# Side-chain substitutions in a minibinder directed at TsaE

The target was the tRNA threonylcarbamoyladenosine biosynthesis protein TsaE from Campylobacterota, or possibly one domain of it, and the binder was an 82-residue miniprotein.

Target sequence: MSKEIRASLSELDKVVSYLEETLPANAIVFLRGDLAAGKTTLTQAIAKARGVEGEVTSPTFSLQHCYGEDLCHYDLYRLEHEEFMQMGLFEEFEKPGWHMVEWGSDALKAFLEGVGYNVAIVEITPHDQRRIYRIET

Starting binder sequence: NEEEDEKEEEKDKKELRGAIEIFLDAFMKFDELREKRAAGKEVDEEEYEEAEKEYRKSYRRARRRYRIYRRRRRIRERRRRQ

Structure prediction before any mutation:
């Protein structure tokens, strides 16, 4: 299923509401597009809508930034990797909630779907003074 | 006992990690060849077929190792809570 939502920063609640209505309680969401600030802004908007005011740093997985118990954000760009970090990533994905992933490769997506995870894509692109959110579930 | 469970878990993690790394490498190689062909560039047919074969083989192996890992981890976690 595919959806396109055009929203300014002040209208992000439209995107958040759609995701809350569409995604299951446990989901992996790949964030794509050219606007890195837009990816983080979406996660923060979701956290705000859930009443979470700030990030809780993970003591054991430095790629991960969590907002409450059910929302975590991962930036895989700097995955230089050691095998242990990739292993720790899969353990984190088994925890309940939404896992918002920047820089998730097509290989990682194919693997996660093949082993039974729900993986959605949110692609964020600029459009005039707004952004287009293309959501694939 | 807990020490044996921890040793088994570390072995399971190591085996899974190795399989996933092989898959990710194979996927990247095959995907590169697919992109070349889609762009209209010539791709050695034997190289393409070999990369596809390794991609599919490594995918099945990694998927199987992951399922085993998850099952054993769940069993060990249940024991610790009891």
């Amino acid at each position: 299923m595919s959806k396109e939502i055009r929203a300014s920063l002040s209208e992000l609640d439209k995107v958040v509401s759609y995701l809350e209505e569409t995604l299951p309680a446990n989901a992996i969401v790949f964030l794509r597009g050219d606007l890195a600030a837009g990816k983080t802004t979406l996660t923060q908007a979701i956290a705000k809508a859930r009443g979470v005011e700030g990030e809780v740093t993970s003591p054991t997985f430095s790629l991960q930034h969590c907002y409450g118990e059910d929302l975590c954000h991962y930036d895989l760009y700097r995955l230089e990797h050691e095998e242990f970090m990739q292993m720790g990533l899969f353990e984190e994905f088994e925890k309940p909630g939404w896992h918002m992933v920047e820089w998730g490769s097509d290989a990682l997506k194919a693997f996660l779907e093949g082993v039974g995870y729900n993986v959605a894509i949110v692609e964020i692109t600029p459009h005039d003074q707004r952004r287009i959110y293309r959501i694939e579930t | 006992n807990e020490e044996e469970d921890e040793k088994e878990e570390e072995k399971d993690k190591k085996e899974l990690r190795g399989a996933i790394e092989i898959f990710l490498d194979a996927f990247m190689k095959f995907d590169e060849l697919r992109e070349k062909r889609a762009a209209g560039k010539e791709v050695d047919e034997e190289e393409y077929e070999e990369a596809e074969k390794e991609y599919r083989k490594s995918y099945r192996r990694a998927r199987r190792r992951y399922r085993i890992y998850r099952r054993r981890r769940r069993i060990r976690e249940r024991r610790r809570r009891q």

The site on the target was largely helical and comprised two stretches, His81 to Glu94 and Asp106 to Tyr117. It combined nonpolar side chains, including Phe84, Met85, Phe90, Phe111 and Val115, with the acidic pair Glu91 and Glu94. The binder faced it with two helices, the first presenting Ile20, Phe23, Leu24 and Phe27, and the second Ala62, Arg63, Tyr66, Tyr69, Arg70 and Arg73.

All structures and outcomes described here were predicted, and none rests on measurement. Each variant was made from, and compared with, the best design available at that point, termed the parent sequence.

## A62W

The substitution A62W, in the binder's second helix, was predicted to weaken binding. Ala62 had rested against target Phe111, and the tryptophan variant could not be placed reliably on the target. A space suited to a methyl group probably could not accommodate an indole ring.

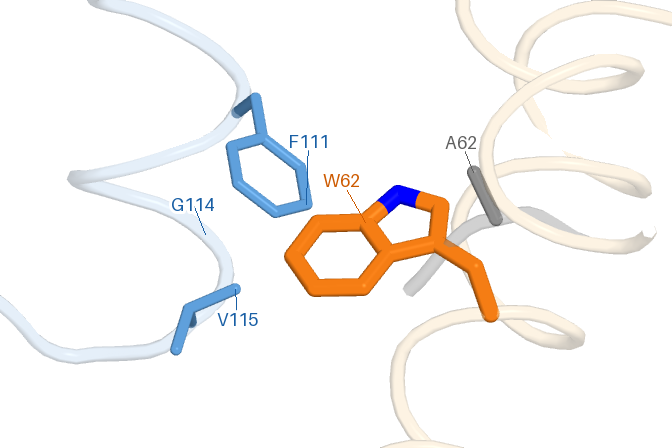
A62W beside target Phe111, Gly114 and Val115, with the old side chain in gray, the new one in orange and target residues in blue. The close-ups each come from a single predicted structure, whose polar contacts are dashed; a bond that most other predictions lack is treated as absent in the text.

## Y69F

Removing a hydroxyl from the second helix through Y69F was predicted to destabilize the complex. Binder Tyr69 had formed a hydrogen bond with target Glu91, which a phenylalanine ring cannot supply. That loss was the likely cause, although the variant's binding mode remained uncertain.

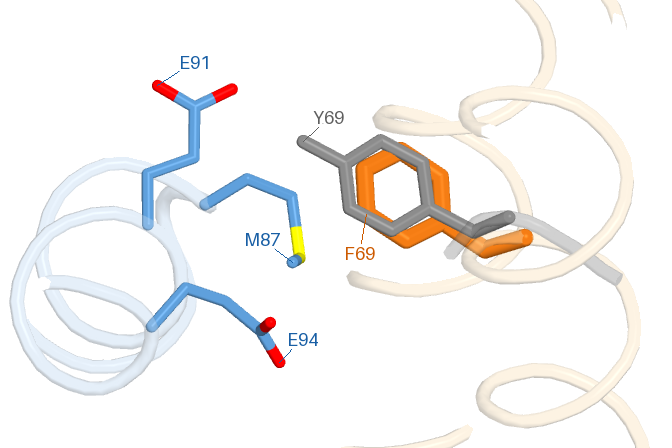
Y69F with target Met87, Glu91 and Glu94.

## R17Q, F27P and A62G

Together, R17Q and F27P in the first helix and A62G in the second were predicted to weaken binding. Binder Arg17 had lacked a consistent partner, whereas Phe27 had lain against target Asp106 and Ala107, and Ala62 against target Phe111. No dependable arrangement emerged. Proline and glycine both tend to disrupt helices, but the effect could not be assigned to any one substitution.

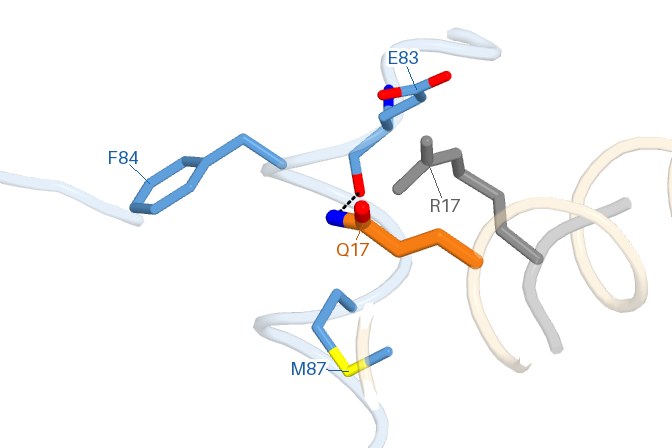
R17Q with target Glu83, Phe84 and Met87.

## R67F

R67F, in the second helix, was predicted to strengthen binding, and this variant became the parent sequence. The arginine had only grazed target Gly114, while the phenylalanine settled against target Val115. Covering this nonpolar side chain apparently outweighed the accompanying loss of packing between binder Tyr66 and target Tyr117.

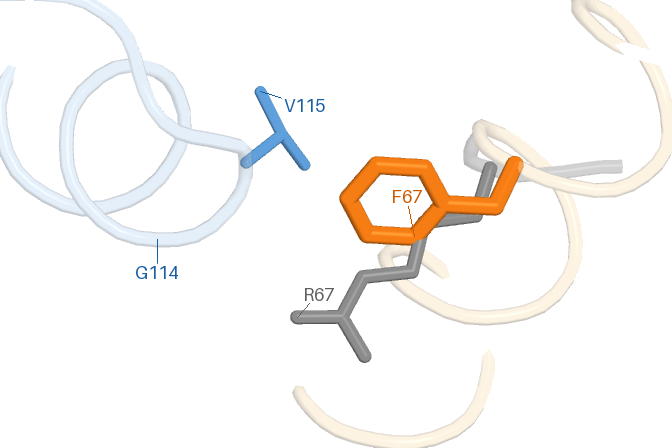
R67F beside target Gly114 and Val115.

## R63S

Relative to the new parent sequence, R63S was predicted to destabilize the complex. From the second helix, binder Arg63 had donated a hydrogen bond to the backbone of target Gly114 and leaned on target Val115. Serine was presumably too short for either role, though the variant gave no trustworthy structure in which to check this.

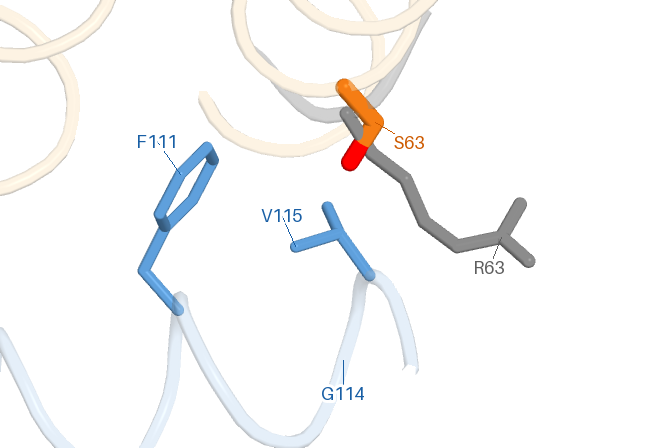
R63S with target Phe111, Gly114 and Val115.

## R73S

Weaker binding was predicted for R73S, farther along the second helix. Binder Arg73 had lain against target Glu91 and formed a salt bridge with target Glu94, whereas the serine hydrogen-bonded to Glu91. Elsewhere, binder Arg74 paired with Glu94 and binder Arg17 reached target Glu82. These gains seemingly did not compensate for removing a long, positive side chain from the acidic pair.

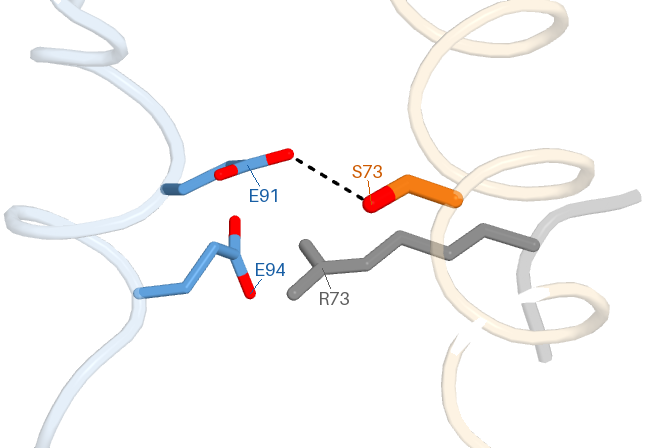
R73S beside target Glu91 and Glu94.

## Y59R

The second-helix substitution Y59R was predicted to weaken binding. Binder Tyr59 had covered target Gly114, but the arginine found no lasting partner. Glycine leaves the backbone exposed, and a flat ring may suit such a surface better than a flexible, charged chain. New contacts of binder Phe23 with target Ala110 and binder Met28 with target His81 did not reverse the outcome.

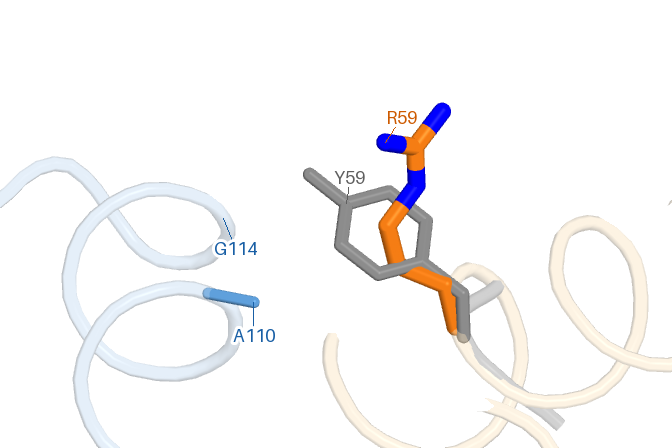
Y59R with target Ala110 and Gly114.

## Y66W

Enlarging a second-helix ring through Y66W left the predicted stability of the complex about the same, and the parent sequence was retained. Binder Tyr66 had hydrogen-bonded to target Glu94 and Tyr117 while contacting target Phe111 and Val115. Tryptophan lost the hydrogen bonds but extended the packing to target Phe90 and Tyr117, suggesting a roughly even exchange of polar for nonpolar contact.

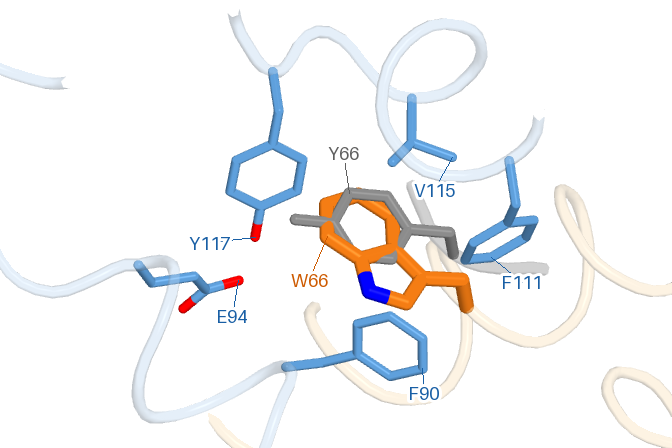
Y66W among target Phe90, Glu94, Phe111, Val115 and Tyr117.

## L24A, A62H and Y69Q

The combination of L24A, A62H and Y69Q was predicted to destabilize the complex severely. In the parent sequence, Leu24 on the first helix had touched target Phe84 and Ala107, while on the second Ala62 had met target Phe111 and Tyr69 had hydrogen-bonded to target Glu91. The variant had no well-defined position on the target. Lost packing, crowding and a disturbed hydrogen bond could each have contributed.

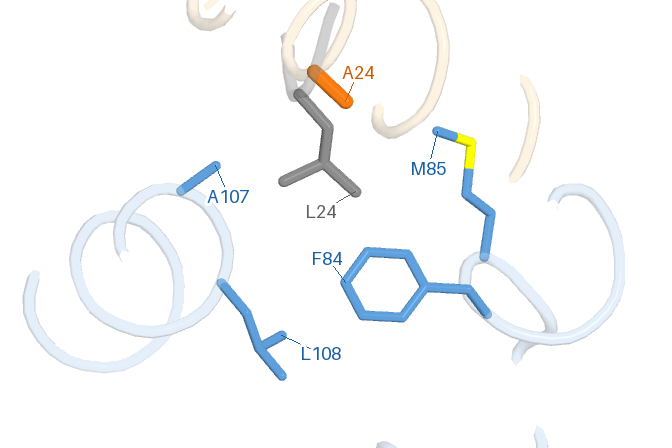
L24A, with the variant superimposed on the earlier design's pose, beside target Phe84, Met85, Ala107 and Leu108.

## F67L

F67L was predicted to weaken binding. Leucine scarcely reached target Val115, which binder Phe67 had covered, supporting the inference that the ring's reach mattered here. Binder Phe27 also lost contact with target Ala110. Gains along the second helix were insufficient: binder Tyr66 packed against target Tyr117, binder Arg70 hydrogen-bonded to the Val115 backbone, and binder Arg74 formed a salt bridge with target Glu94.

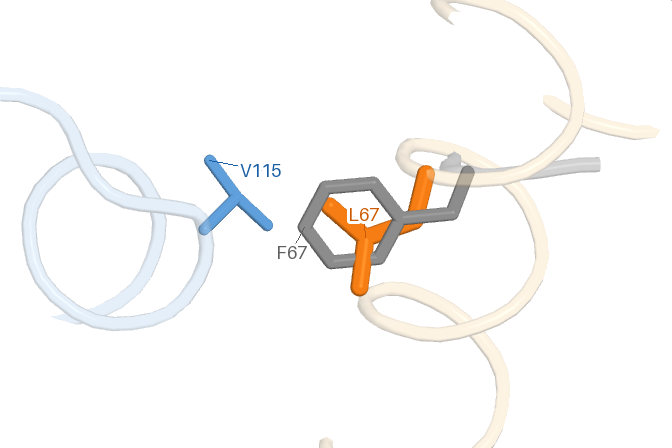
F67L beside target Val115.

## Y66L

A large destabilization of the complex was predicted for Y66L. Leucine could not reproduce the hydrogen bonds of binder Tyr66 to target Glu94 and Tyr117, and had less surface to offer target Phe111 and Val115. Its actual contacts were unresolved. Since tryptophan had been tolerated without those bonds, the loss of a large aromatic ring was the more plausible explanation.

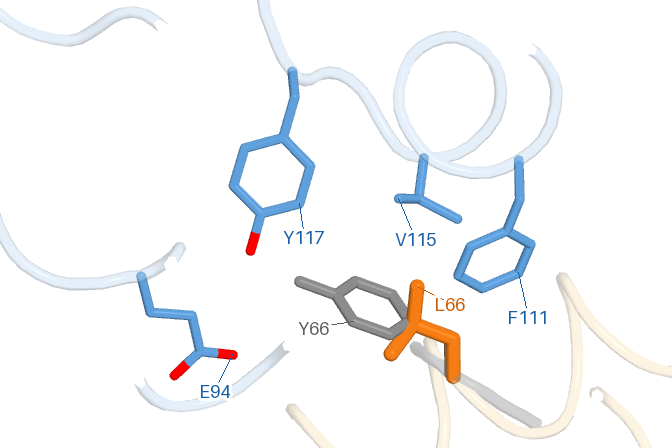
Y66L, overlaid on the earlier design's pose, with target Glu94, Phe111, Val115 and Tyr117.

## R63N

Introducing an amide through R63N was predicted to weaken binding, and the bound geometry was uncertain. Asparagine can donate hydrogen bonds but, like serine, is much shorter than arginine and uncharged. Both results suggested that binder Arg63 relied on its length, and perhaps its charge, to engage the target at Gly114 and Val115.

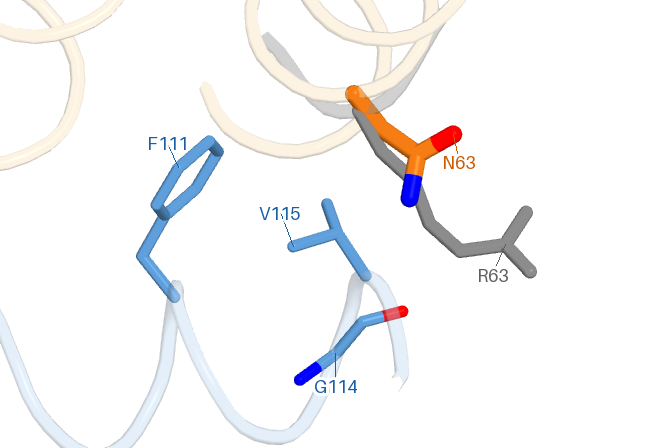
R63N with target Phe111, Gly114 and Val115.

## F23V

In the first helix, F23V was predicted to weaken binding greatly. Binder Phe23 had made an aromatic contact with target Phe111, and no convincing complex was obtained without it. Valine probably fell short of the target ring, and its branched side chain is also less favorable in a helix.

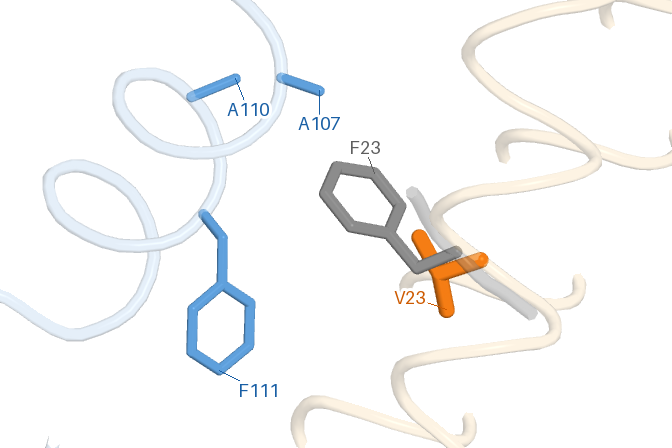
F23V, superimposed on the earlier design's pose, with target Ala107, Ala110 and Phe111.

## A62Q

The complex was predicted to be less stable with A62Q. The contact of binder Ala62 with target Phe111 gave way to a poorly defined arrangement. Because flexible, polar glutamine and rigid tryptophan were both unfavorable, limited space was the simplest interpretation.

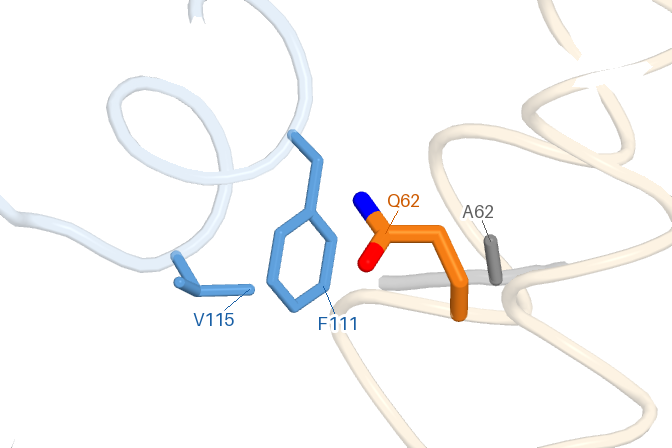
A62Q beside target Phe111 and Val115.

## R17Y

R17Y, in the first helix, was predicted to stabilize the complex markedly and joined R67F in the parent sequence. Binder Arg17 had by this stage rested on target Met85. The tyrosine nestled against target Phe84, Met85 and Phe90, and hydrogen-bonded to target Glu91 and the backbone of target Leu89 and Phe90. A ring tipped with a hydroxyl appeared well matched to this nonpolar patch and its polar border.

Binder Lys13 also gained a hydrogen bond to the backbone of target Gln86, and binder Glu9 no longer lay close to target Glu91, which may have relieved repulsion.

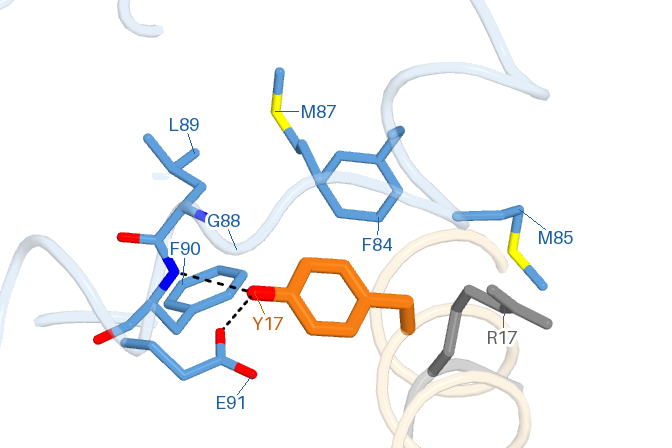
R17Y among target Phe84, Met85, Met87, Gly88, Leu89, Phe90 and Glu91.

## L24F

Predicted binding was essentially unchanged by L24F, which was not carried forward. Binder Leu24 had contacted target Ala107, and phenylalanine additionally reached target Phe84 and Leu108. Meanwhile, binder Arg63 lost its packing against target Val115, so a gain on the first helix may have been offset on the second.

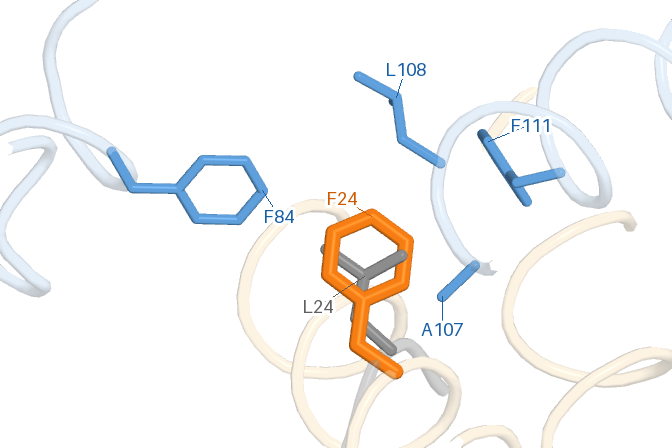
L24F with target Phe84, Ala107, Leu108 and Phe111.

## I20V, E21L and E35K

The first-helix substitutions I20V, E21L and E35K were jointly predicted to strengthen binding, and all entered the parent sequence. Binder Val20 preserved the isoleucine's contacts with target Phe84, Phe90 and Phe111. Binder Leu21 gave up the glutamate's hydrogen bond to target His81, remained against target His81 and Phe84, and reached target Met85. Binder residue 35 made no persistent contact in either form. On the second helix, Arg74 replaced Arg73 in a salt bridge with target Glu94.

The better nonpolar match of Leu21 was a plausible source of the gain, but no variant tested it alone.

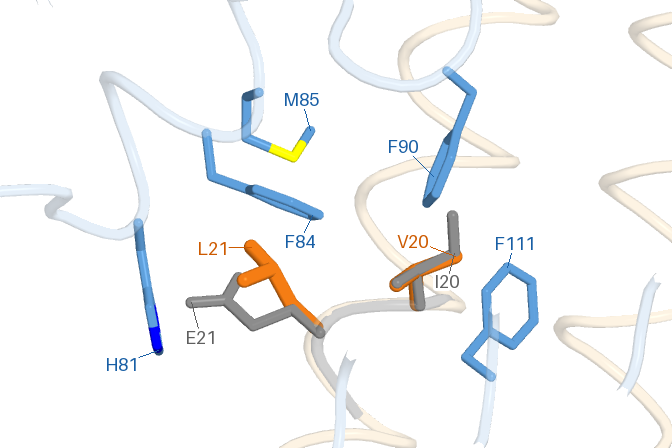
I20V and E21L with target His81, Phe84, Met85, Phe90 and Phe111.

## L24M

L24M was predicted neither to strengthen nor to weaken binding appreciably, so the parent sequence stood. Methionine kept the contacts of binder Leu24 with target Ala107 and Leu108 and added target Phe84. As with phenylalanine, wider contact brought no evident benefit, suggesting that leucine already filled this position adequately.

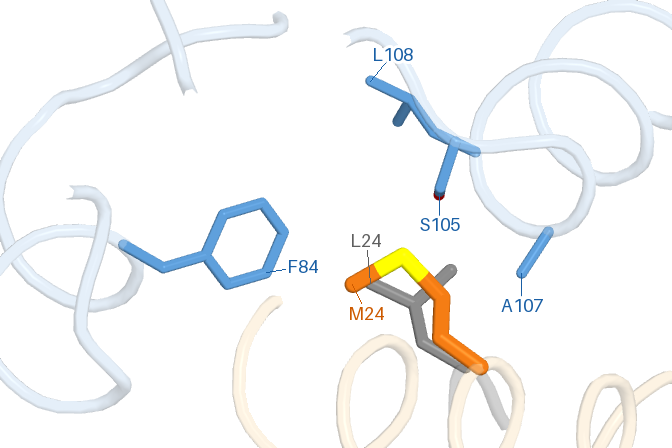
L24M with target Phe84, Ser105, Ala107 and Leu108.

## The resulting design and the preferences of the site

The best design carried R17Y, I20V, E21L, E35K and R67F. It was predicted to bind far more strongly than the starting binder, and its interface was modelled with confidence.

Final binder sequence: NEEEDEKEEEKDKKELYGAVLIFLDAFMKFDELRKKRAAGKEVDEEEYEEAEKEYRKSYRRARRRYFIYRRRRRIRERRRRQ

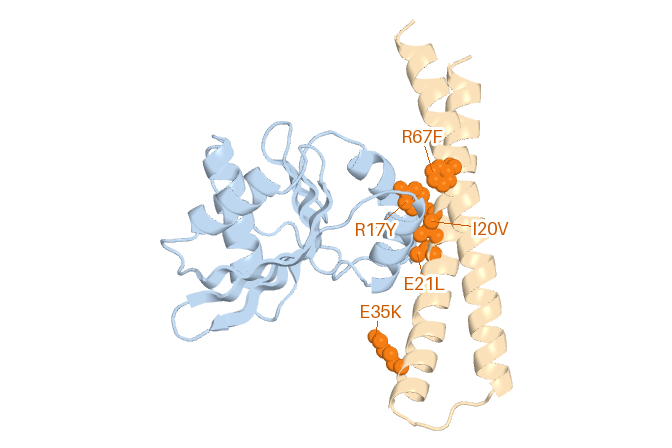
The whole final complex, with the target in pale blue, the binder in pale orange and side chains that differ from the start as orange spheres.

On the binder's first helix, the predictions favored tyrosine at position 17, where it combined packing around target Phe84, Met85 and Phe90 with hydrogen bonds, and phenylalanine at 23, against target Phe111. Aliphatic residues suited binder positions 20 and 21, although valine and leucine were assessed only together and alongside Lys35. Position 24 accepted leucine, phenylalanine or methionine about equally.

On the second helix, they favored a small alanine at 62, a large aromatic residue at 66, and rings at 59 and 67 to cover target Gly114 and Val115. Arginine was preferred at binder position 63, within reach of the target backbone. Opposite target Glu91 and Glu94, the preferred binder kept the Tyr69 hydroxyl and Arg73, with Arg70 and Arg74 supplying salt bridges that were not tested by substitution.

The predictions disfavored added bulk at binder position 62, short polar residues at 63 or 73, arginine at 59, leucine at 67 and loss of the hydroxyl at 69. Among single substitutions, they weighed most heavily against replacing the aromatic rings at 23 and 66 with smaller aliphatic side chains.